# Antibody Fv substitutions against UniProt P78833

Target, UniProt P78833: MSFPASTHVYIAKIIGKKGEGDKILDLLSKVNEHVLKSEPFTKTYYFARDAKNPDYIFGLELYDSKEVLENSHKTSNPFLAFANYLTSTHAPLAEPLQLLNFKVVDGHLDKDNLGPDAKDYVLYTEYTGDSATLKQQLTVNPKADTSLIIHSLDDPSLYAVVTRYSKSGIEPGPAEISGATSVSQQVIYSGVGFLNRP

Starting Fv, numbered sequentially along each chain: VH: QVQLQQWGAGLLKPSETLSLTCAVYGGSFSDYYWSWIRQPPGKGLEWIGEIYHSGSTDYNPSLKSRVTISVETSKNQFSLKLSSVTAADTAVYYCARGDYWEGSFDYWGRGTLVTVSS VL: DIEMTQSPDSLAVSLGERATINCRSSQSVLYSSNNKNYLAWYQQNPGQPPKLLIYWASTRESGVPDRFSGSGSGTDFTLTISSLQAEDVAVYYCQQYYSTPYTFGQGTKVEIK

Backbone model:
């Protein structure tokens, strides 16, 4: 039994202007330090770069409590510094921040709380198609250290899968799912934070 | 003052489709999950499924092949269809509100008795 | 599916005395990450929908009298009515909301002795 049904997942897509990725990740590393020290109930707080675009920051956050998100996380000094930078007159983003809402369908996060190694890749794959068919066809990969299946609350046709392997090498492209009408995948690495709280 | 008002036909023959509607008054529609729950006469409660205002659903596996829950967000309404009914589907059917962050049910409709005759 | 089992099925208690209802889940409904038990209690009067009494195993819903209390953790839970009143004659249900499908106990009928 991995997750309560009420667990919510946020996928953040932070697309910075050229050269902004370093600053954005630096601010997020300070937020992560606060989460580790002061938000003990937050199991997942992970931000990393797209492998092809270093100014595109992917984020994965899990929450099961409005109180933690609204009253602790969003009011912290490191979070406010990050949020103020993103909305500053410097205008560091190439596109508006996307914060996508999902629920957990099934899966697991980093077995044995090993955390991502800098040499590991995280794969984020989006599948669009018939909701019932995708739910039936998408399965947890027991060989992965992270294998998380999530379903969009914003768009019922959208599922996503997060996978990570601790060994070198990236698995082949996304699993073929006959129910999918479109598939897209990001390869992500060189992040801050954790997929499963140490 | 949240109120859930429900309606639909109360007498069905075997193989017909059960159809119920629930309207939500006095509160936000978008911040909650909306459930259907049934209770056979003199028996316990069975969760049928839920819907979010976006149309995202989750169904009890025991019923999923026959169940459709849908939403009409502009009217703050959601509905239940249960196909191919039998006598075993005779029950009081309730709509209920579940919180976005938890799955307990804090507001309920009055219930609709649906009887499936032989 | 998480199976919820209540005991007793029926309970007769004198007015003003303590009523105790037990609920057991087939799997733990405690999430260790937030230390919360995903367990609720409902009261159902004849001809009425269920009414939420307790959530998170021990938190009283607004408007519920202090005589109702919930306790327990993991797989074993208790609803206590400290001093039974006439209006407390009802059927009581526990419910887990840890995983879907959400499931209810079979009910415990409380009557005046």
């Amino acid at each position: 039994m991995s997750f309560p049904a009420s667990t919510h997942v946020y996928i953040a897509k932070i697309i910075g202007k050229k050269g902004e990725g370093d600053k954005i990740l630096d601010l997020l590393s300070k937020v992560n330090e606060h989460v580790l020290k002061s938000e003990p109930f937050t199991k997942t707080y992970y931000f990393a770069r797209d492998a092809k675009n270093p100014d595109y920051i992917f984020g994965l956050e899990l929450y099961d409590s409005k109180e933690v998100l609204e009253n602790s996380h969003k009011t912290s000094n490191p979070f406010l510094a990050f949020a103020n930078y993103l909305t500053s007159t410097h205008a560091p983003l190439a596109e508006p921040l996307q914060l996508l809402n999902f629920k957990v369908v099934d899966g697991h996060l980093d077995k044995d709380n090993l955390g991502p190694d800098a040499k590991d890749y995280v794969l984020y794959t989006e599948y669009t198609g018939d909701s019932a068919t995708l739910k039936q066809q998408l399965t947890v990969n027991p060989k992965a250290d992270t294998s998380l299946i999530i379903h969009s609350l914003d768009d019922p046709s959208l599922y996503a899968v997060v996978t990570r392997y601790s060994k070198s090498g990236i698995e082949p492209g996304p699993a073929e799912i006959s129910g999918a009408t479109s598939v897209s995948q990001q390869v992500i690495y060189s992040g801050v934070g954790f997929l499963n709280r140490p | 003052q949240v109120q859930l008002q429900q309606w639909g036909a109360g007498l069905l023959k075997p193989s017909e489709t059960l159809s119920l509607t629930c309207a939500v008054y006095g509160g936000s529609f978008s911040d909650y999950y909306w459930s259907w729950i049934r209770q056979p006469p003199g028996k316990g409660l069975e969760w049928i499924g839920e819907i979010y205002h976006s149309g995202s659903t989750d169904y009890n596996p025991s019923l999923k092949s026959r169940v459709t829950i849908s939403v009409e967000t502009s009217k703050n309404q959601f509905s239940l269809k249960l196909s191919s009914v039998t006598a075993a589907d005779t029950a009081v059917y309730y709509c209920a509100r579940g919180d976005y962050w938890e799955g307990s049910f804090d507001y309920w409709g009055r219930g609709t008795l649906v009887t499936v005759s032989s | 599916d998480i199976e919820m089992t209540q005991s007793p099925d029926s309970l007769a208690v004198s007015l003003g005395e303590r009523a105790t209802i037990n609920c057991r889940s087939s799997q733990s409904v405690l999430y260790s990450s937030n230390n919360k038990n995903y367990l609720a209690w409902y009261q159902q009067n004849p001809g009425q929908p269920p009414k939420l009494l307790i959530y998170w195993a021990s938190t009283r819903e607004s408007g519920v009298p202090d005589r109702f209390s919930g306790s327990g953790s993991g797989t074993d839970f208790t609803l206590t009515i400290s001093s039974l009143q006439a209006e407390d004659v009802a059927v009581y249900y526990c419910q887990q909301y840890y995983s879907t499908p959400y499931t209810f106990g079979q009910g415990t009928k409380v009557e005046i002795k």

Every structure and binding outcome here came from computation, not measurement.

## VH D58N and E102S

The first candidate, carrying VH D58N and E102S, scored far below the starting design. VH Asp58 in CDR-H2 had formed a salt bridge with target Lys135, while VH Glu102 in CDR-H3 only grazed target Ser6. Losing the bridge may have hurt, but the substitutions came together and the new complex could not be modelled reliably.

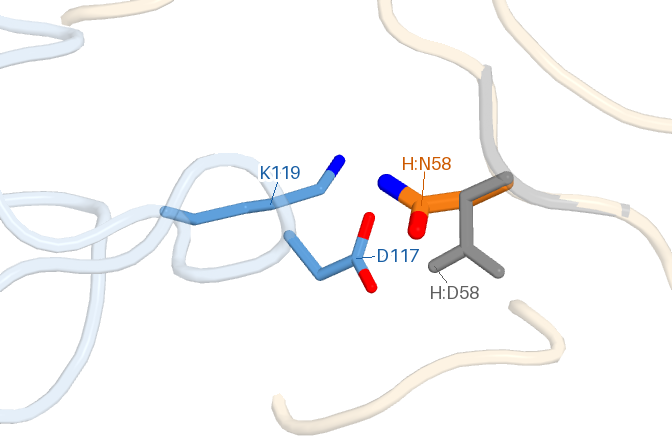
VH D58N near target Asp117 and Lys119, with the old binder laid onto the new pose (old side chain gray, new orange, target residues blue). Here and below, any dashes link polar atoms that lie close in one sampled model; a bond that most other predictions lack is treated as absent in the text.

## VL N34H

Predicted binding was far weaker with VL N34H. In CDR-L1, VL Asn34 had rested against target Asp64 and hydrogen-bonded to it. A bulkier ring may not reproduce the amide's geometry, though there was no dependable pose to check.

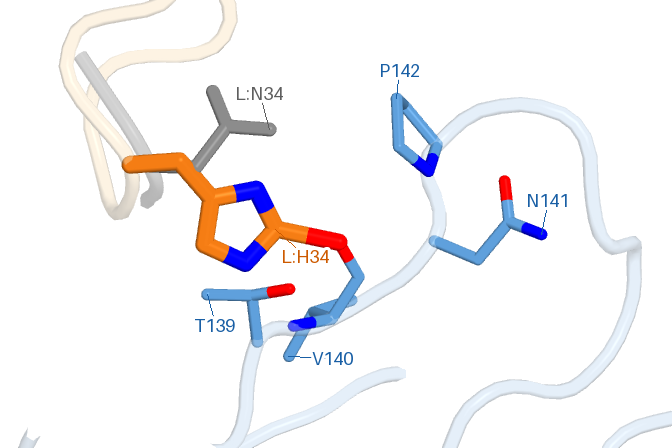
VL N34H near target Thr139, Val140, Asn141 and Pro142, with the old binder laid onto the new pose.

## VH D99R and W101D

Pairing VH D99R with W101D gave far stronger predicted binding, and this candidate became the parent. In CDR-H3, VH Asp99 had lacked a steady partner, whereas arginine formed a salt bridge with target Glu67. VH Trp101 had lain across target His8, Tyr63 through Lys66, and Leu69. The smaller aspartate sat against target Ser6, Ser65 and Lys66, hydrogen-bonded to the Lys66 backbone and formed a salt bridge with Lys103.

The pose also shifted, bringing VH Tyr52 onto target Lys66 and taking VH Tyr100 off target His8 and Leu153. Better charge matching probably helped, but neither substitution could be credited alone.

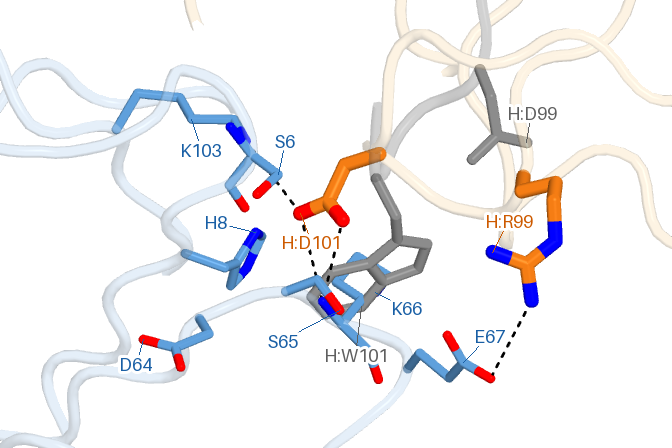
VH W101D and D99R with target Ser6, His8, Asp64 through Glu67, and Lys103.

## VH Y33F

VH Y33F scored about level with the parent and was not kept. Without its hydroxyl, this CDR-H1 ring leaned on target Leu153 instead of Lys103. VH Asp31 gained a salt bridge to target Lys66 while VH Arg99 lost its own, so the changes may have cancelled.

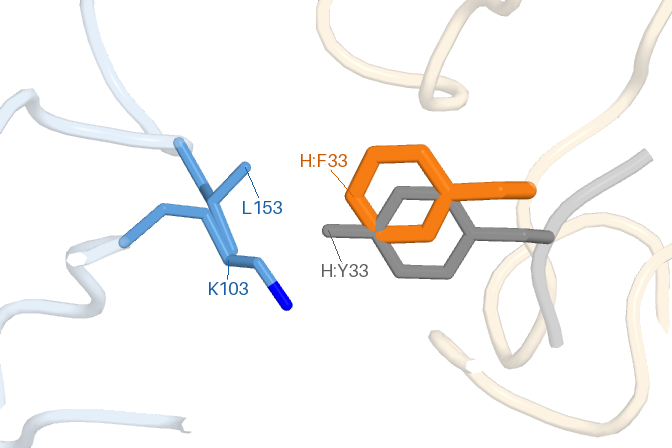
VH Y33F with target Lys103 and Leu153.

## VL T100Y

The VL T100Y candidate was predicted to bind worse. The CDR-L3 threonine had only brushed target Ala5, and tyrosine made fuller contact. Elsewhere, however, VH Asp101 lost its salt bridge to target Lys103, and VH Tyr52 stopped packing against target Lys66. Accommodating the ring may have disturbed the VH side.

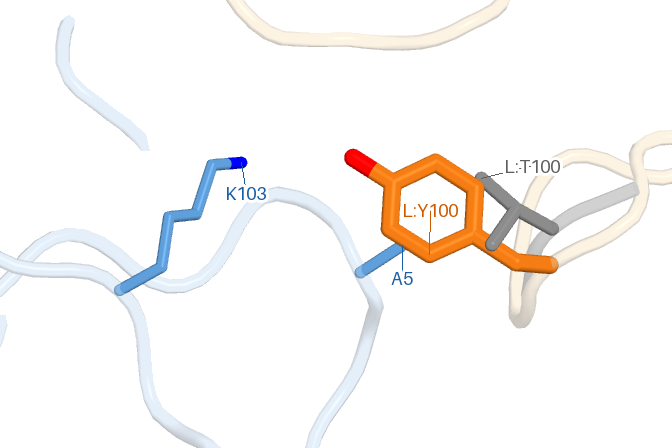
VL T100Y with target Ala5 and Lys103.

## VH D101Y

With VH D101Y, predicted binding was slightly weaker. Tyrosine lay against target His8 and Lys66 and hydrogen-bonded to the latter, but could not replace aspartate's charge pairing with target Lys103. A new hydrogen bond from VH Tyr33 to that lysine, and a salt bridge from VH Asp31 to target Lys66, perhaps softened the loss.

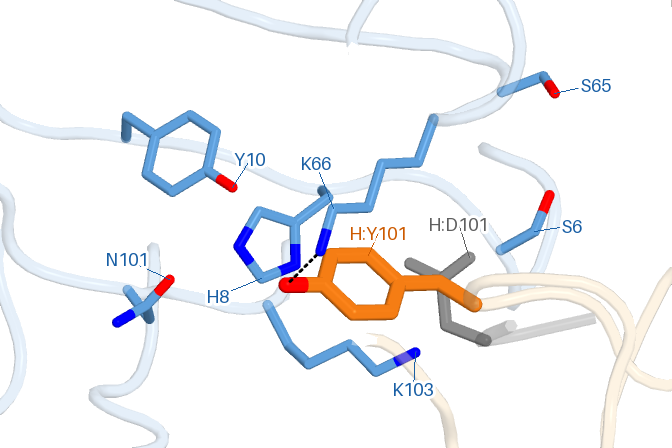
VH D101Y with target Ser6, His8, Ser65, Lys66 and Lys103.

## VH G98E with VL N34H and T100Y

Combining VH G98E with VL N34H and T100Y put the candidate far below the parent. VH Gly98 had made no steady contact, VL Thr100 had skimmed target Ala5, and VL Asn34 had touched target Phe41 and hydrogen-bonded to Asp64. No trustworthy pose emerged. VL N34H was the likeliest cause, given its similar result alone.

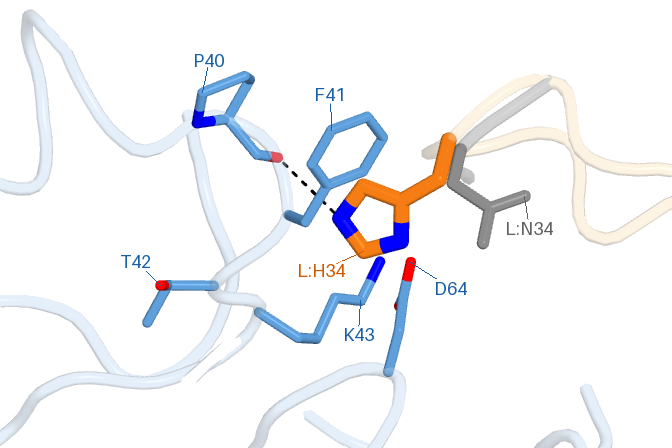
VL N34H with target Pro40 through Lys43 and Asp64.

## VH E102W and S104Y

The candidate with VH E102W and S104Y scored above the parent and replaced it. VH Glu102 had hydrogen-bonded to target Ser65 but sat near the like-charged Glu67 on a target helix. Tryptophan hydrogen-bonded to that glutamate and spread over target Ser6, Asp64, Ser65 and Val68. VH Asp101 also gained a hydrogen bond to target Ser65.

VH position 104 made no steady contact before or after. Relieved repulsion and broader packing at VH 102 were therefore the likelier explanation, although no candidate separated the two substitutions.

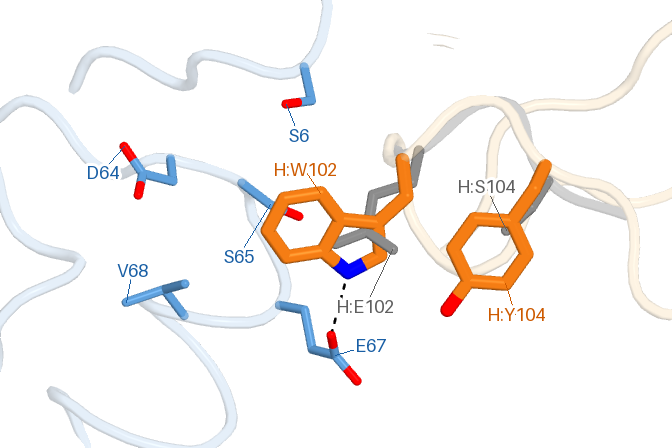
VH E102W and S104Y with target Ser6, Asp64, Ser65, Glu67 and Val68.

## VL N34W

VL N34W weakened predicted binding. Tryptophan reached target Pro40, Phe41, Lys43 and Arg197, but gave up asparagine's hydrogen bond to target Asp64. Together with the histidine result, this suggested that a compact, well-placed donor mattered more here than extra surface.

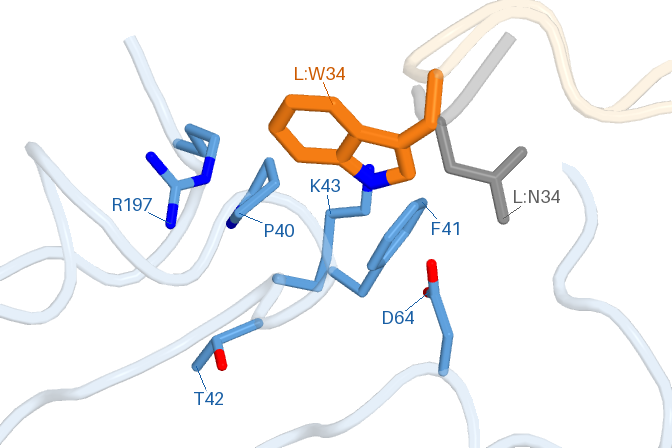
VL N34W with target Pro40 through Lys43, Asp64 and Arg197.

## VH S56Y

The VH S56Y candidate was predicted to bind better and became the parent. In CDR-H2, serine had touched only target Leu153, while tyrosine reached target Lys103 as well. The ring plausibly suited both the leucine and the hydrocarbon stretch of the lysine, adding packing without sacrificing an existing contact.

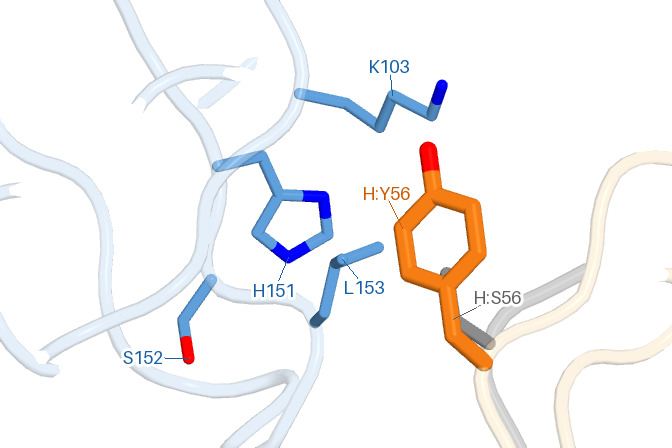
VH S56Y with target Lys103, His151, Ser152 and Leu153.

## VH H53D and F105L with VL S32K

Predicted binding hardly moved with VH H53D, VH F105L and VL S32K, so the parent stayed. None of these positions steadily contacted the target before or after. Indirect changes may have balanced out: VH Tyr56 reached target His151, while VH Tyr100 lost a hydrogen bond to target Asn71.

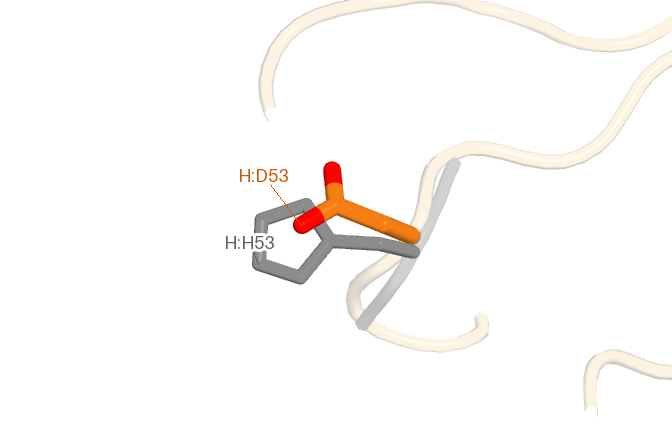
VH H53D, with no target residue close enough to draw.

## VH G98E

On its own, VH G98E roughly matched the parent's score and was not carried forward. Neither glycine nor glutamate engaged the target from this CDR-H3 position. That tolerance suggested it had not driven the earlier large drop, although the parent had since changed.

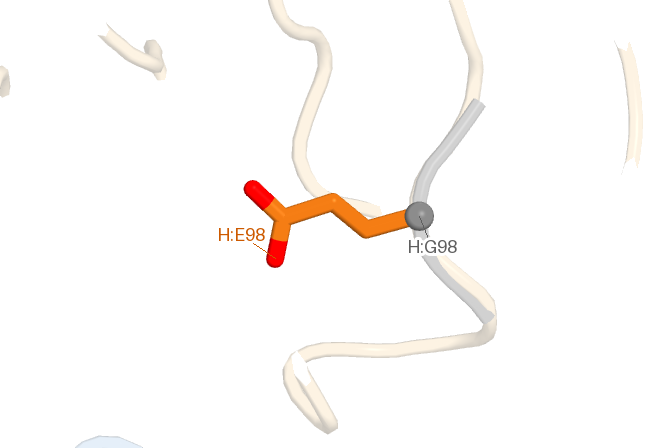
VH G98E, with no target residue near enough to show.

## VL S99T and T100Y

Together, VL S99T and T100Y left predicted binding about unchanged, and neither was kept. VL position 99 still only grazed target Ala5, while VL Tyr100 settled against it. The salt bridge between VH Asp101 and target Lys103 disappeared again, this time without a net penalty, so its loss did not fully explain the result for VL T100Y alone.

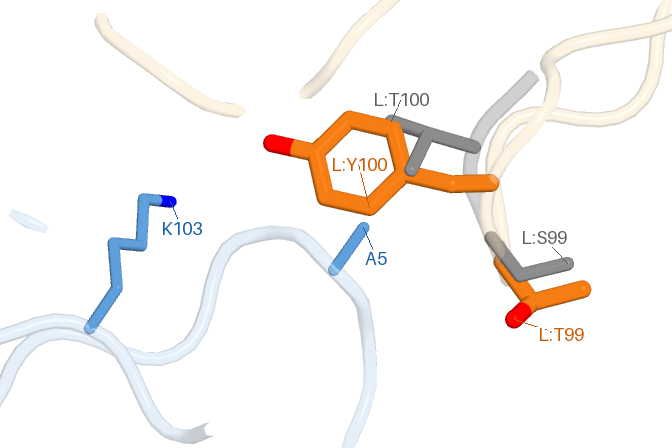
VL T100Y and S99T with target Ala5 and Lys103.

## VH K64Q with VL T100Y and Y102W

A candidate combining VH K64Q, VL T100Y and VL Y102W scored slightly below the parent. The framework glutamine removed a positive charge near target Lys135, and both new CDR-L3 rings lay against target Ala5, as VL Tyr102 had before. VH Asp101 lost its packing against target Ser6. Crowding may have offset any charge relief, but the individual effects were unresolved.

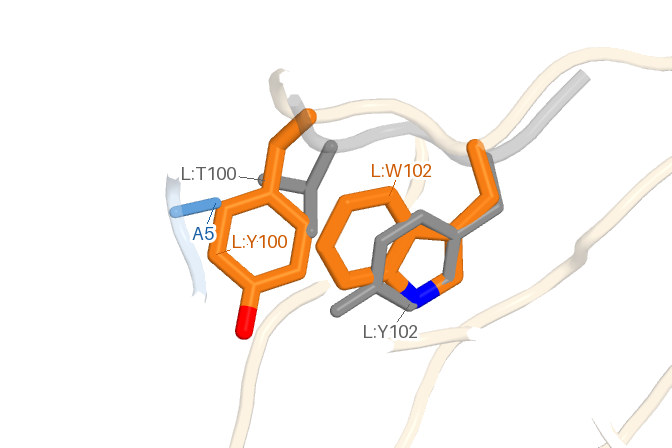
VL Y102W and T100Y with target Ala5.

## The best design and what the predictions favored

The best design carried VH S56Y, D99R, W101D, E102W and S104Y with VL unchanged, and was predicted to bind far better than the start.

Final Fv: VH: QVQLQQWGAGLLKPSETLSLTCAVYGGSFSDYYWSWIRQPPGKGLEWIGEIYHSGYTDYNPSLKSRVTISVETSKNQFSLKLSSVTAADTAVYYCARGRYDWGYFDYWGRGTLVTVSS VL: DIEMTQSPDSLAVSLGERATINCRSSQSVLYSSNNKNYLAWYQQNPGQPPKLLIYWASTRESGVPDRFSGSGSGTDFTLTISSLQAEDVAVYYCQQYYSTPYTFGQGTKVEIK

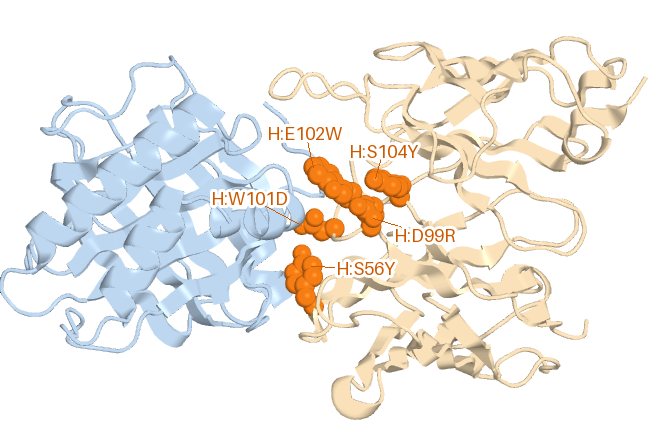
The whole final complex, with the target pale blue, the binder pale orange and side chains that differ from the start as orange spheres.

In CDR-H3, the predictions favored a small acid at VH 101, reaching target Lys103 and the Lys66 backbone, and a large, uncharged hydrogen-bond donor at VH 102 beside target Glu67. VH Arg99 came with the largest gain, but its salt bridge was absent from the final model, and the role of VH Tyr104 remained unclear. Aromatic rings at VH 33, 52 and 56 covered target Lys103, Lys66 and Leu153.

On VL, they favored a compact amide at position 34 for target Asp64, while the original tyrosines at VL 31, 38, 98 and 102 held the target's Ser2 through Ala5. They argued against histidine or tryptophan at VL 34 and, less certainly, against an acid beside target Glu67. Tyrosine at VL 100 added contact but never appeared in a candidate with stronger predicted binding.